The target is a DNA-directed DNA polymerase from Candidatus Vidania fulgoroideae, possibly a single domain of it.

Target sequence: MRRFVVLDVETTGLSPIKGDRIIEIALVEINAGLITGKEYHVFVNPGVFISNAAYKIHGITNSFLLGKPCFGDISTSLISFIADAPLVAHNAAFDARFLFCEFQRLAIPFNYIFIDTLRIFQKLFPGRRNNLIALCKRYAISYFRQHSALHDARVLAMLFLKLLRLKHMASAKVA

Starting minibinder: MYTDEEIDEFMAELRQQVQEIQEELAEVAPSDDEEALEVMAELYQILQDQLDENTDKLFDMLF

Predicted structure:
């Protein structure tokens, strides 16, 4: 498999079934074992009010998002960028639930494959902290802008490449 | 060792599984109804379990 798309989203809250919506989407391409530099980055008008608690996490205001396209406006470009690539996300069920709900609201088929980097790191390093902050510290990756979808997706892309390198080393030793 | 064809076939099966979960979610009426929320929560748990299993298999098949 040659192409992966690393995904991160920011949201109005933690639960799409309770009405929370996506407000930022970032995609970073990995192809042929390289971060290619192709990226997709949008802010999305969620059509709902953003609480002060959500604002404190991501720093994004209701007024900023009011001028942004709604999810329906960007769905075609999002689908086009992903194409048939597996989506790579840290705690992927979170991102998957939000995307399912957005696509379902639009009656658009959603049949994407997810690779959960949190699960992979938890299996490789049990009993260790495996959140993005801890992994960036472990692998000496600069991590300056927590809860910026683009920064988080870029960081995760670098971690995913390191994870794949570790996998190859482990397989070579067993064989 | 997995061929490109075997990986593609497995990925097609995964896409179908994900689509089936979405089709089941589409049958749940959008509402604040407690039964609908419970069904949606069950389907999301099935999605989580599927993602975990598929992550393990797909990572081994690709690398």
């Amino acid at each position: 498999m040659r192409r992966f798309v690393v995904l991160d989203v920011e949201t109005t809250g933690l639960s799409p079934i309770k009405g929370d919506r996506i407000i930022e989407i970032a995609l970073v391409e990995i192809n042929a074992g390289l971060i290619t530099g192709k990226e997709y980055h949008v802010f999305v008008n969620p059509g709902v009010f953003i609480s002060n608690a959500a604002y404190k996490i991501h720093g994004i205001t209701n007024s900023f998002l009011l001028g942004k396209p709604c999810f329906g406006d960007i769905s075609t470009s999002l689908i086009s960028f992903i194409a048939d690539a597996p989506l790579v996300a840290h705690n992927a069920a979170f991102d998957a639930r939000f995307l399912f709900c957005e696509f379902q609201r639009l009656a658009i088929p959603f049949n994407y494959i997810f690779i959960d980097t949190l699960r992979i790191f938890q299996k490789l390093f049990p009993g260790r902290r495996n959140n993005l902050i801890a992994l960036c510290k472990r692998y000496a990756i600069s991590y300056f802008r927590q809860h910026s979808a683009l920064h988080d997706a870029r960081v995760l892309a670098m971690l995913f490449l390191k994870l794949l390198r570790l996998k190859h080393m482990a397989s070579a030793k067993v064989a | 060792m997995y061929t490109d064809e075997e990986i593609d076939e497995f990925m097609a099966e995964l896409r179908q599984q994900v689509q089936e979960i979405q089709e089941e979610l589409a049958e749940v009426a959008p509402s604040d109804d407690e039964e609908a929320l419970e069904v949606m929560a069950e389907l999301y748990q099935i999605l989580q379990d599927q993602l975990d299993e598929n992550t393990d298999k797909l990572f081994d098949m690709l690398f």

Every structure and binding outcome described here was predicted by computer rather than measured.

## Positions 14, 59 and 63

L14T/F59H/F63H sent computed binding sharply down, so the starting design remained the template for the next variant. The binder's Leu14, in helix 1, had touched the target's Ile113. Its Phe59, in helix 2, had rested against target Ile120, Leu163 and Lys167, and its terminal Phe63 against Phe4 and Leu164. The variant could not be placed reliably, perhaps because polar side chains now faced these largely greasy surfaces.

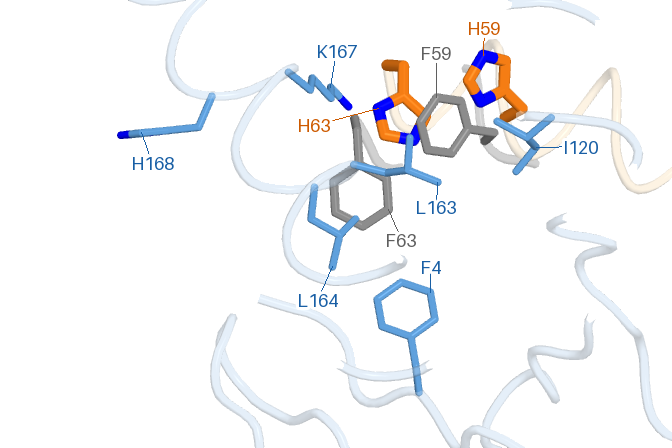
F59H and F63H near target Phe4, Ile120, Leu163 and Leu164, with old side chains gray, new ones orange and target residues blue. The close-ups each come from a single predicted structure, whose polar contacts are dashed; some don't hold up in repeat predictions, and the text doesn't count them.

## Positions 15 and 59

With R15Q/F59K, computed binding fell steeply and no dependable complex emerged. The binder's Arg15, in helix 1, had hydrogen-bonded to the backbone of target Asp84 and touched Asn111 and Ile113. Glutamine may be too short for that job, while lysine at 59 would bring a charge to a hydrophobic patch beside the target's own Lys167.

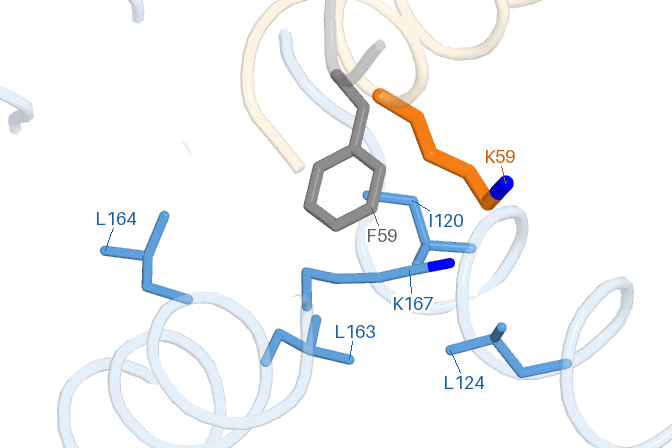
F59K beside target Ile120, Leu163 and Lys167.

## Positions 37 and 51

L37A/L51P brought a large drop in computed binding. In the binder's helix 2, Leu37 had only grazed target Ile17, whereas Leu51 had nestled against Ala92, Ala93 and Phe114. The variant's placement was uncertain, but proline is the likelier cause, since it disrupts backbone hydrogen bonding in mid-helix.

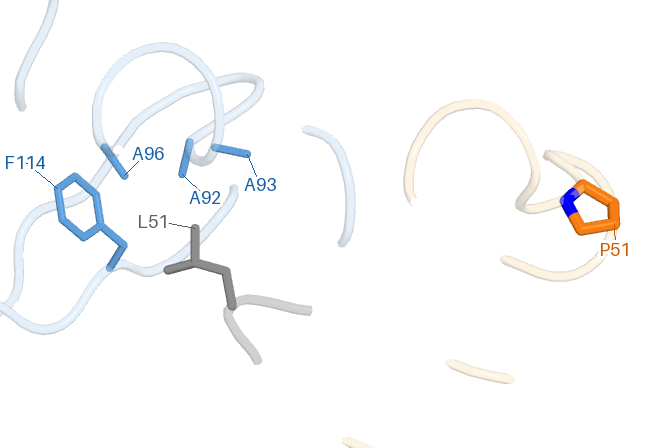
L51P laid onto the template's pose, near target Ala92, Ala93 and Phe114.

## Positions 47 and 59

Computed binding went down with L47I/F59Y, and the binding mode was again unresolved. The binder's Leu47, in helix 2, had leaned on target Phe100, a fit that isoleucine's branching could disturb. Tyrosine kept the ring at 59, but its hydroxyl may sit poorly near target Ile120 and Leu163.

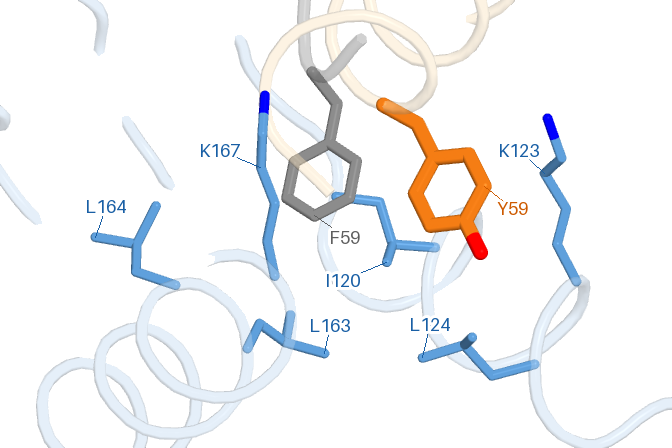
F59Y among target Ile120, Lys123, Leu163 and Lys167.

## Positions 56 and 58

D56E/L58M lowered computed binding. On helix 2, the binder's Glu56 kept the aspartate's salt bridges to target Arg119 and Lys123 but lay less closely against Arg119. Its Met58 retained the leucine's contact with target Ile115 and reached Ile113. The backbone of binder Asp52 lost a hydrogen bond to Arg119, though these modest shifts do not clearly explain the decline.

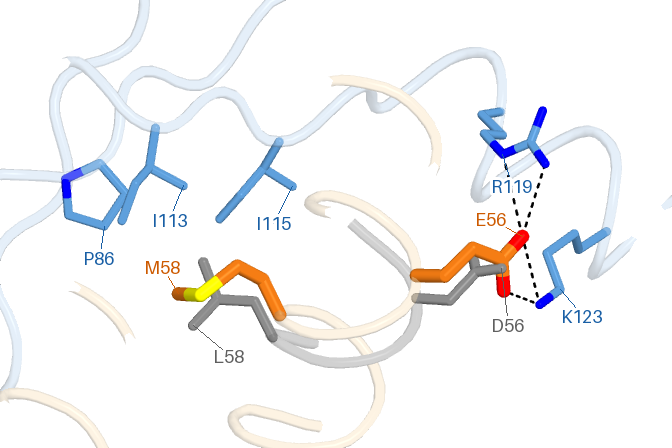
D56E and L58M with target Ile113, Ile115, Arg119 and Lys123.

## Positions 25 and 51

L25I/L51I left computed binding about level, and the template stayed. In helix 1, binder residue 25 traded target Phe100 for Gln104, while Ile51 met Ala92, Ala93 and Phe114 just as leucine had. That site appeared to accept either isomer.

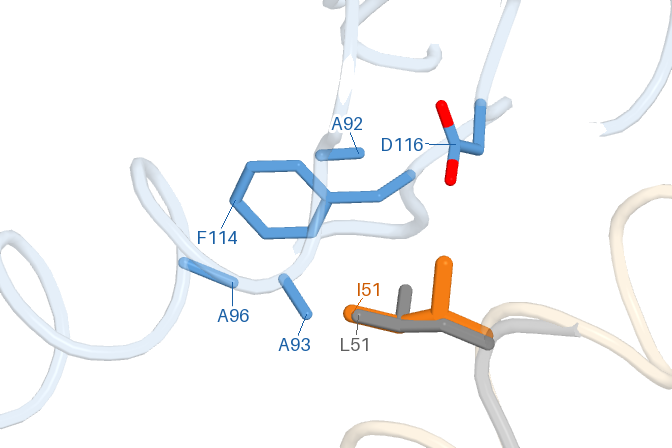
L51I against target Ala92, Ala93 and Phe114.

## Positions 37 and 63

Computed binding hardly moved with L37R/F63I, which was not kept. The binder's longer Arg37 made fuller contact with target Ile17, while its Ile63 left Phe4 and Leu164 for Lys167. The terminal aromatic ring seemed dispensable, unless a gain at 37 masked its loss.

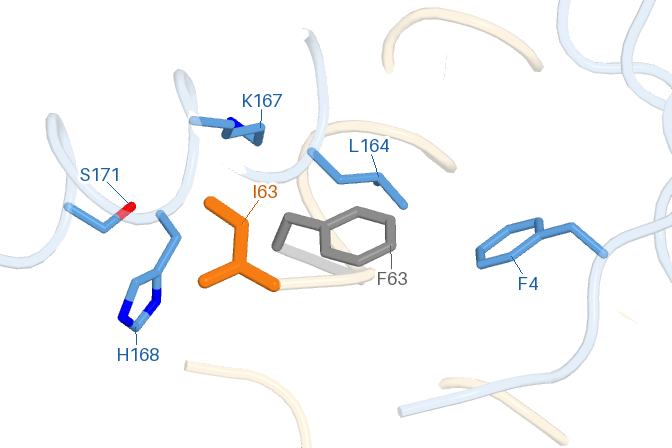
F63I near target Phe4, Leu164 and Lys167.

## Positions 22 and 55

Q22S/T55N made no real difference to computed binding and was set aside. In helix 1, the binder's Gln22 had hydrogen-bonded to the backbone of target Ile108 and Phe110; serine kept the Phe110 bond and touched Phe100. In helix 2, Asn55 preserved the threonine's bond to the backbone of target Asp116, while exchanging Ile120 for Arg119. Both replacements could evidently do part of the original job.

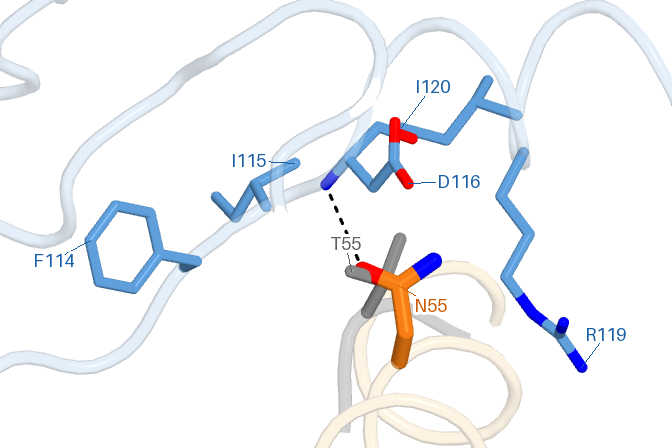
T55N beside target Asp116, Arg119 and Ile120.

## Positions 22, 48 and 51

Computed binding went up with Q22L/Q48K/L51I, which became the template. The binder's Leu22 gave up the glutamine's hydrogen bonds and settled against target Phe100 and Phe110, a natural match for a hydrophobic side chain. In helix 2, Lys48 touched target Ala93 as glutamine had, and Ile51 kept the leucine's partners. Position 22 offers a plausible explanation, but its effect was not isolated.

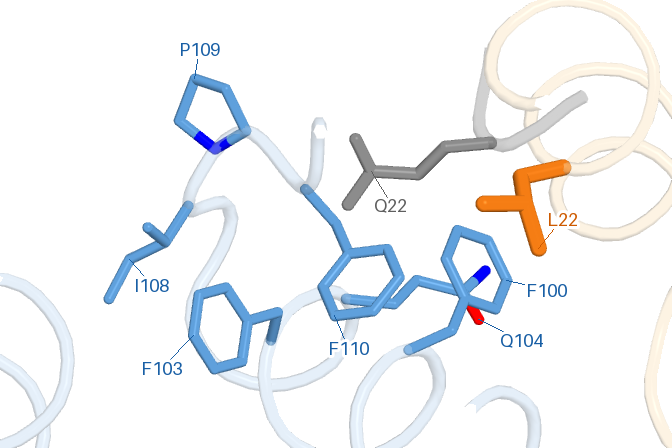
Q22L with target Phe100, Ile108, Pro109 and Phe110.

## Positions 44 and 59

Y44F/F59K drove computed binding far down, leaving no trustworthy placement. The binder's Tyr44, in helix 2, had lain against target Arg97, and phenylalanine removed only its hydroxyl. Lysine at 59 looks the more disruptive change, having now accompanied steep losses with different partner substitutions.

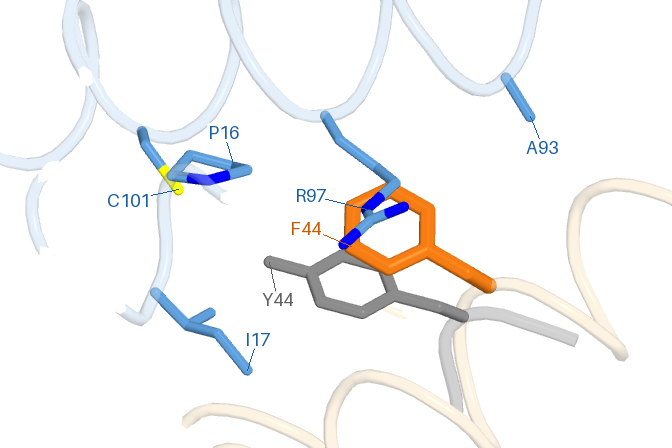
Y44F laid onto the template's pose, near target Ile17, Arg97 and Cys101.

## Positions 22 and 58

After L22I/L58Q, computed binding plunged and the complex was poorly defined. The binder's Leu22 had contacted target Phe100 and Phe110, and its Leu58 had covered Ile115. Isoleucine changed the shape at 22, while glutamine offered a polar amide to a hydrophobic strand residue. Either could have contributed.

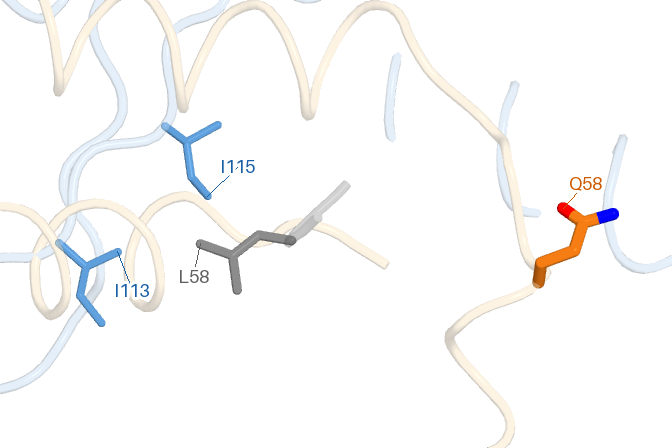
L58Q laid onto the template's pose, beside target Ile113 and Ile115.

## Positions 9 and 63

E9A/F63Q raised computed binding, and both substitutions were carried forward. Binder position 9, in helix 1, had no lasting contact with the target before or after. Phe63 had touched target Phe4, Leu164 and Lys167, with a backbone hydrogen bond to Ser171; glutamine kept only Lys167. The contacts do not explain the gain, although alanine generally favors helices.

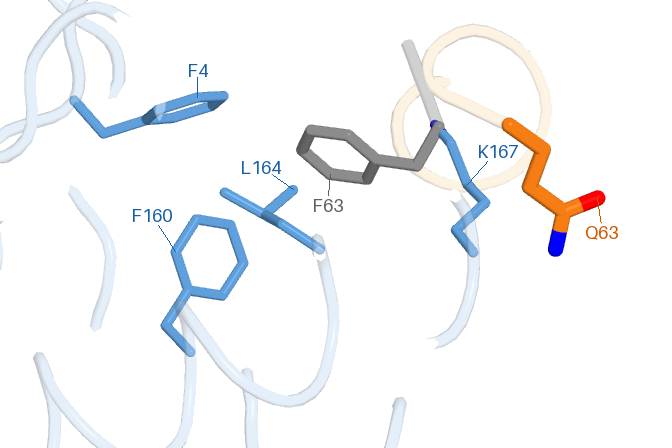
F63Q near target Phe4, Leu164 and Lys167.

## Positions 22 and 60

Computed binding rose with L22Y/D60K, making this the new template. The binder's Leu22 had by now been touching only target Phe100. Tyrosine spanned Phe100, Phe110 and Asn111 and hydrogen-bonded to the backbone of Tyr112, pairing aromatic contact with a polar anchor. Position 60, in helix 2, engaged the target with neither side chain, so tyrosine is the likelier contributor, though a charge effect remains possible.

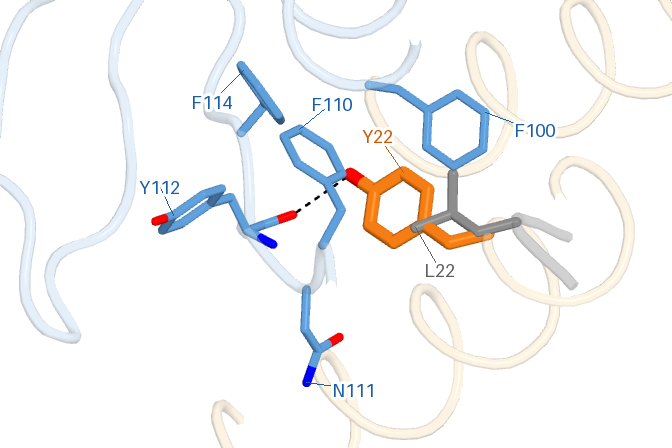
L22Y among target Phe100, Phe110, Asn111 and Tyr112.

## Positions 11 and 14

M11E/L14I took computed binding down a long way. In helix 1, the binder's Met11 had covered target Pro86 and Ile113, but glutamate held only Pro86. Ile14 met Ile113 more fully than leucine had, while binder Tyr22 lost target Phe100. A carboxylate on this hydrophobic patch, near the target's Asp84, was probably costly.

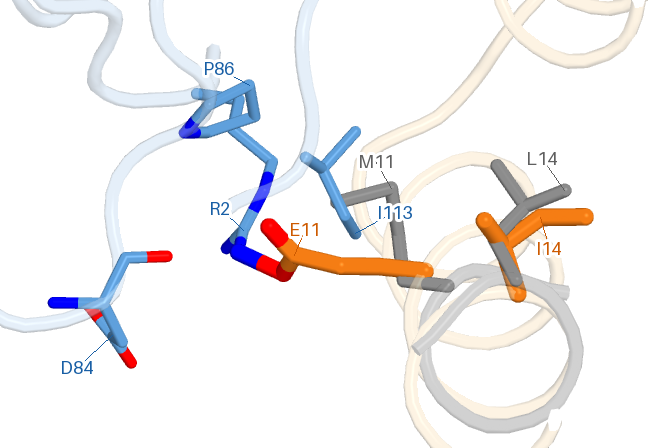
M11E and L14I with target Arg2, Asp84, Pro86 and Ile113.

## Positions 26 and 30

With A26T/P30K, computed binding went up, and the template took on both substitutions. Late in helix 1, the binder's Ala26 had hydrogen-bonded to target Gln104 through its backbone. Threonine both bonded to Gln104 and nestled against it, and binder Ala29 joined the contact. Position 30 stayed clear of the target, although replacing proline may have helped the helix end settle.

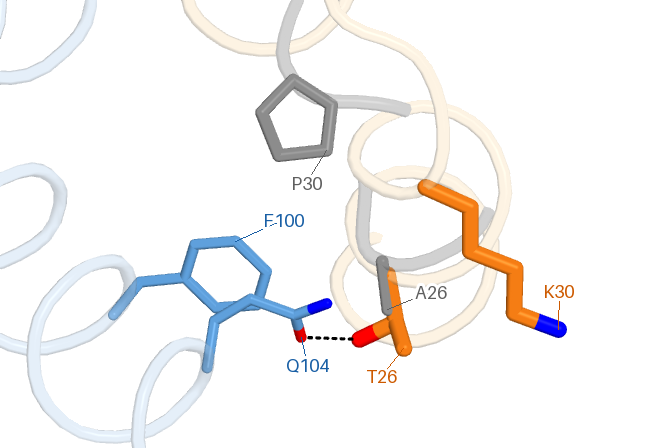
A26T and P30K near target Phe100 and Gln104.

## Positions 7 and 44

I7E/Y44V reduced computed binding. Early in helix 1, the binder's Ile7 had rested against target Arg2; glutamate instead hydrogen-bonded to the backbone of Met1. Tyr44 had touched target Ile17 and Arg97, but the smaller valine reached only Arg97. Binder Met11 also lost Pro86 and Ile113, suggesting that helix 1 sat less snugly.

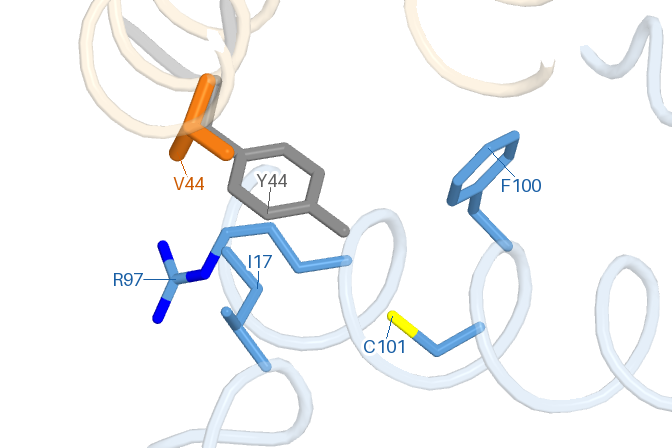
Y44V near target Ile17, Arg97 and Phe100.

## Positions 51 and 63

Computed binding dropped heavily with I51A/Q63L. The binder's Ile51 had fitted against target Ala92, Ala93 and Phe114, whereas alanine merely brushed Phe114. Residue 63 moved from glancing contact with target Leu166 and Met169 to Lys167, and binder Tyr22 lost its bond to Tyr112. Given the variety tolerated at 63, a gap left at 51 is the more plausible cause.

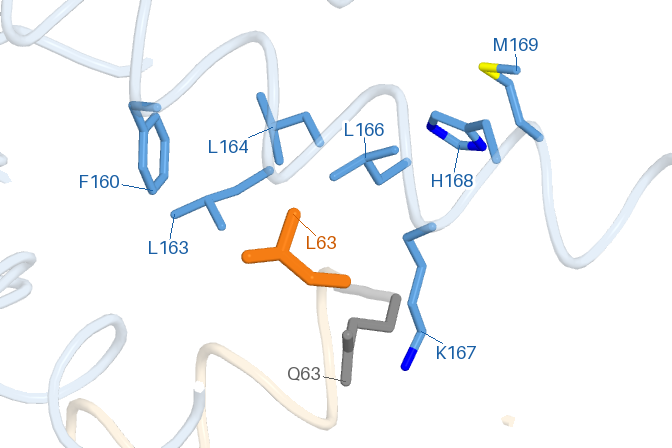
Q63L near target Leu166, Lys167 and Met169.

## Positions 8, 25 and 58

D8N/L25Y/L58M left computed binding essentially unchanged and was not adopted. In helix 1, the binder's Asn8 lost the aspartate's salt bridge to target Arg2, while Tyr25 kept the leucine's contact with Phe100 and added Gln104. Met58 only skimmed target Ile115, and binder Tyr22 lost its bond to Tyr112. Gains and losses may have cancelled.

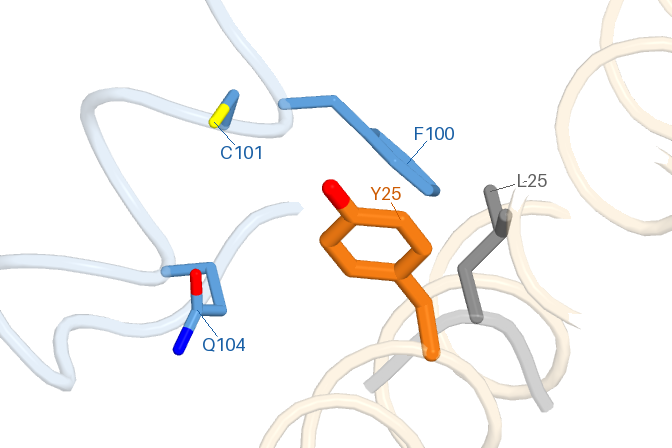
L25Y beside target Phe100, Cys101 and Gln104.

## The resulting design

The best design overall was the A26T/P30K variant, carrying E9A/Q22Y/A26T/P30K/Q48K/L51I/D60K/F63Q relative to the start. Its computed binding was far higher than the starting design's, and its interface was predicted with confidence.

Final minibinder: MYTDEEIDAFMAELRQQVQEIYEELTEVAKSDDEEALEVMAELYQILKDQIDENTDKLFKMLQ

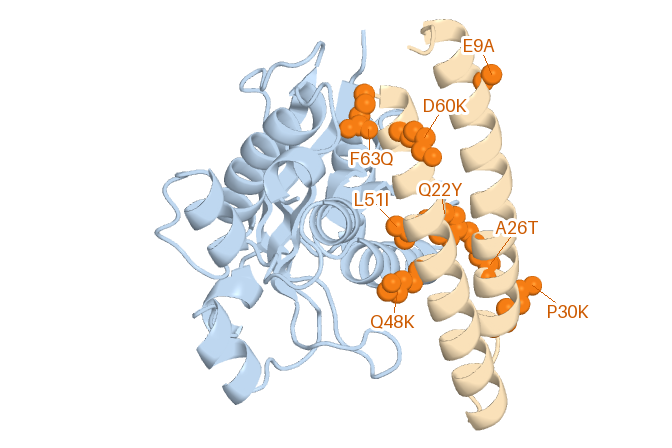
The whole final complex, with the target pale blue, the binder pale orange and side chains that differ from the start as orange spheres.

## What this target wants

The predictions favor hydrophobic side chains along both binder helices: methionine at 11 against target Pro86 and Ile113, leucine or isoleucine at 51 against Ala92, Ala93 and Phe114, leucine at 58 against Ile115, and phenylalanine at 59 against Ile120 and Leu163. They also favor tyrosine at binder position 22, reaching target Phe100, Phe110 and the Tyr112 backbone, and at 44, spanning Ile17 and Arg97.

Polar contacts complete the modelled interface. The binder's Arg15 bonds to the backbone of target Asp84 and Asn111, its Thr26 to Gln104, and its Thr55 to the Asp116 backbone. Binder aspartates at 4 and 8 pair with target Arg2, and the one at 56 with Arg119 and Lys123. Position 63 needs no aromatic ring.

The predictions argue against proline or alanine at 51, a charge at 11, a polar residue at 58, and lysine, histidine or tyrosine at 59. Because substitutions always came in groups, each of these preferences is an inference, best supported at 59, where every variant that replaced phenylalanine lost computed binding.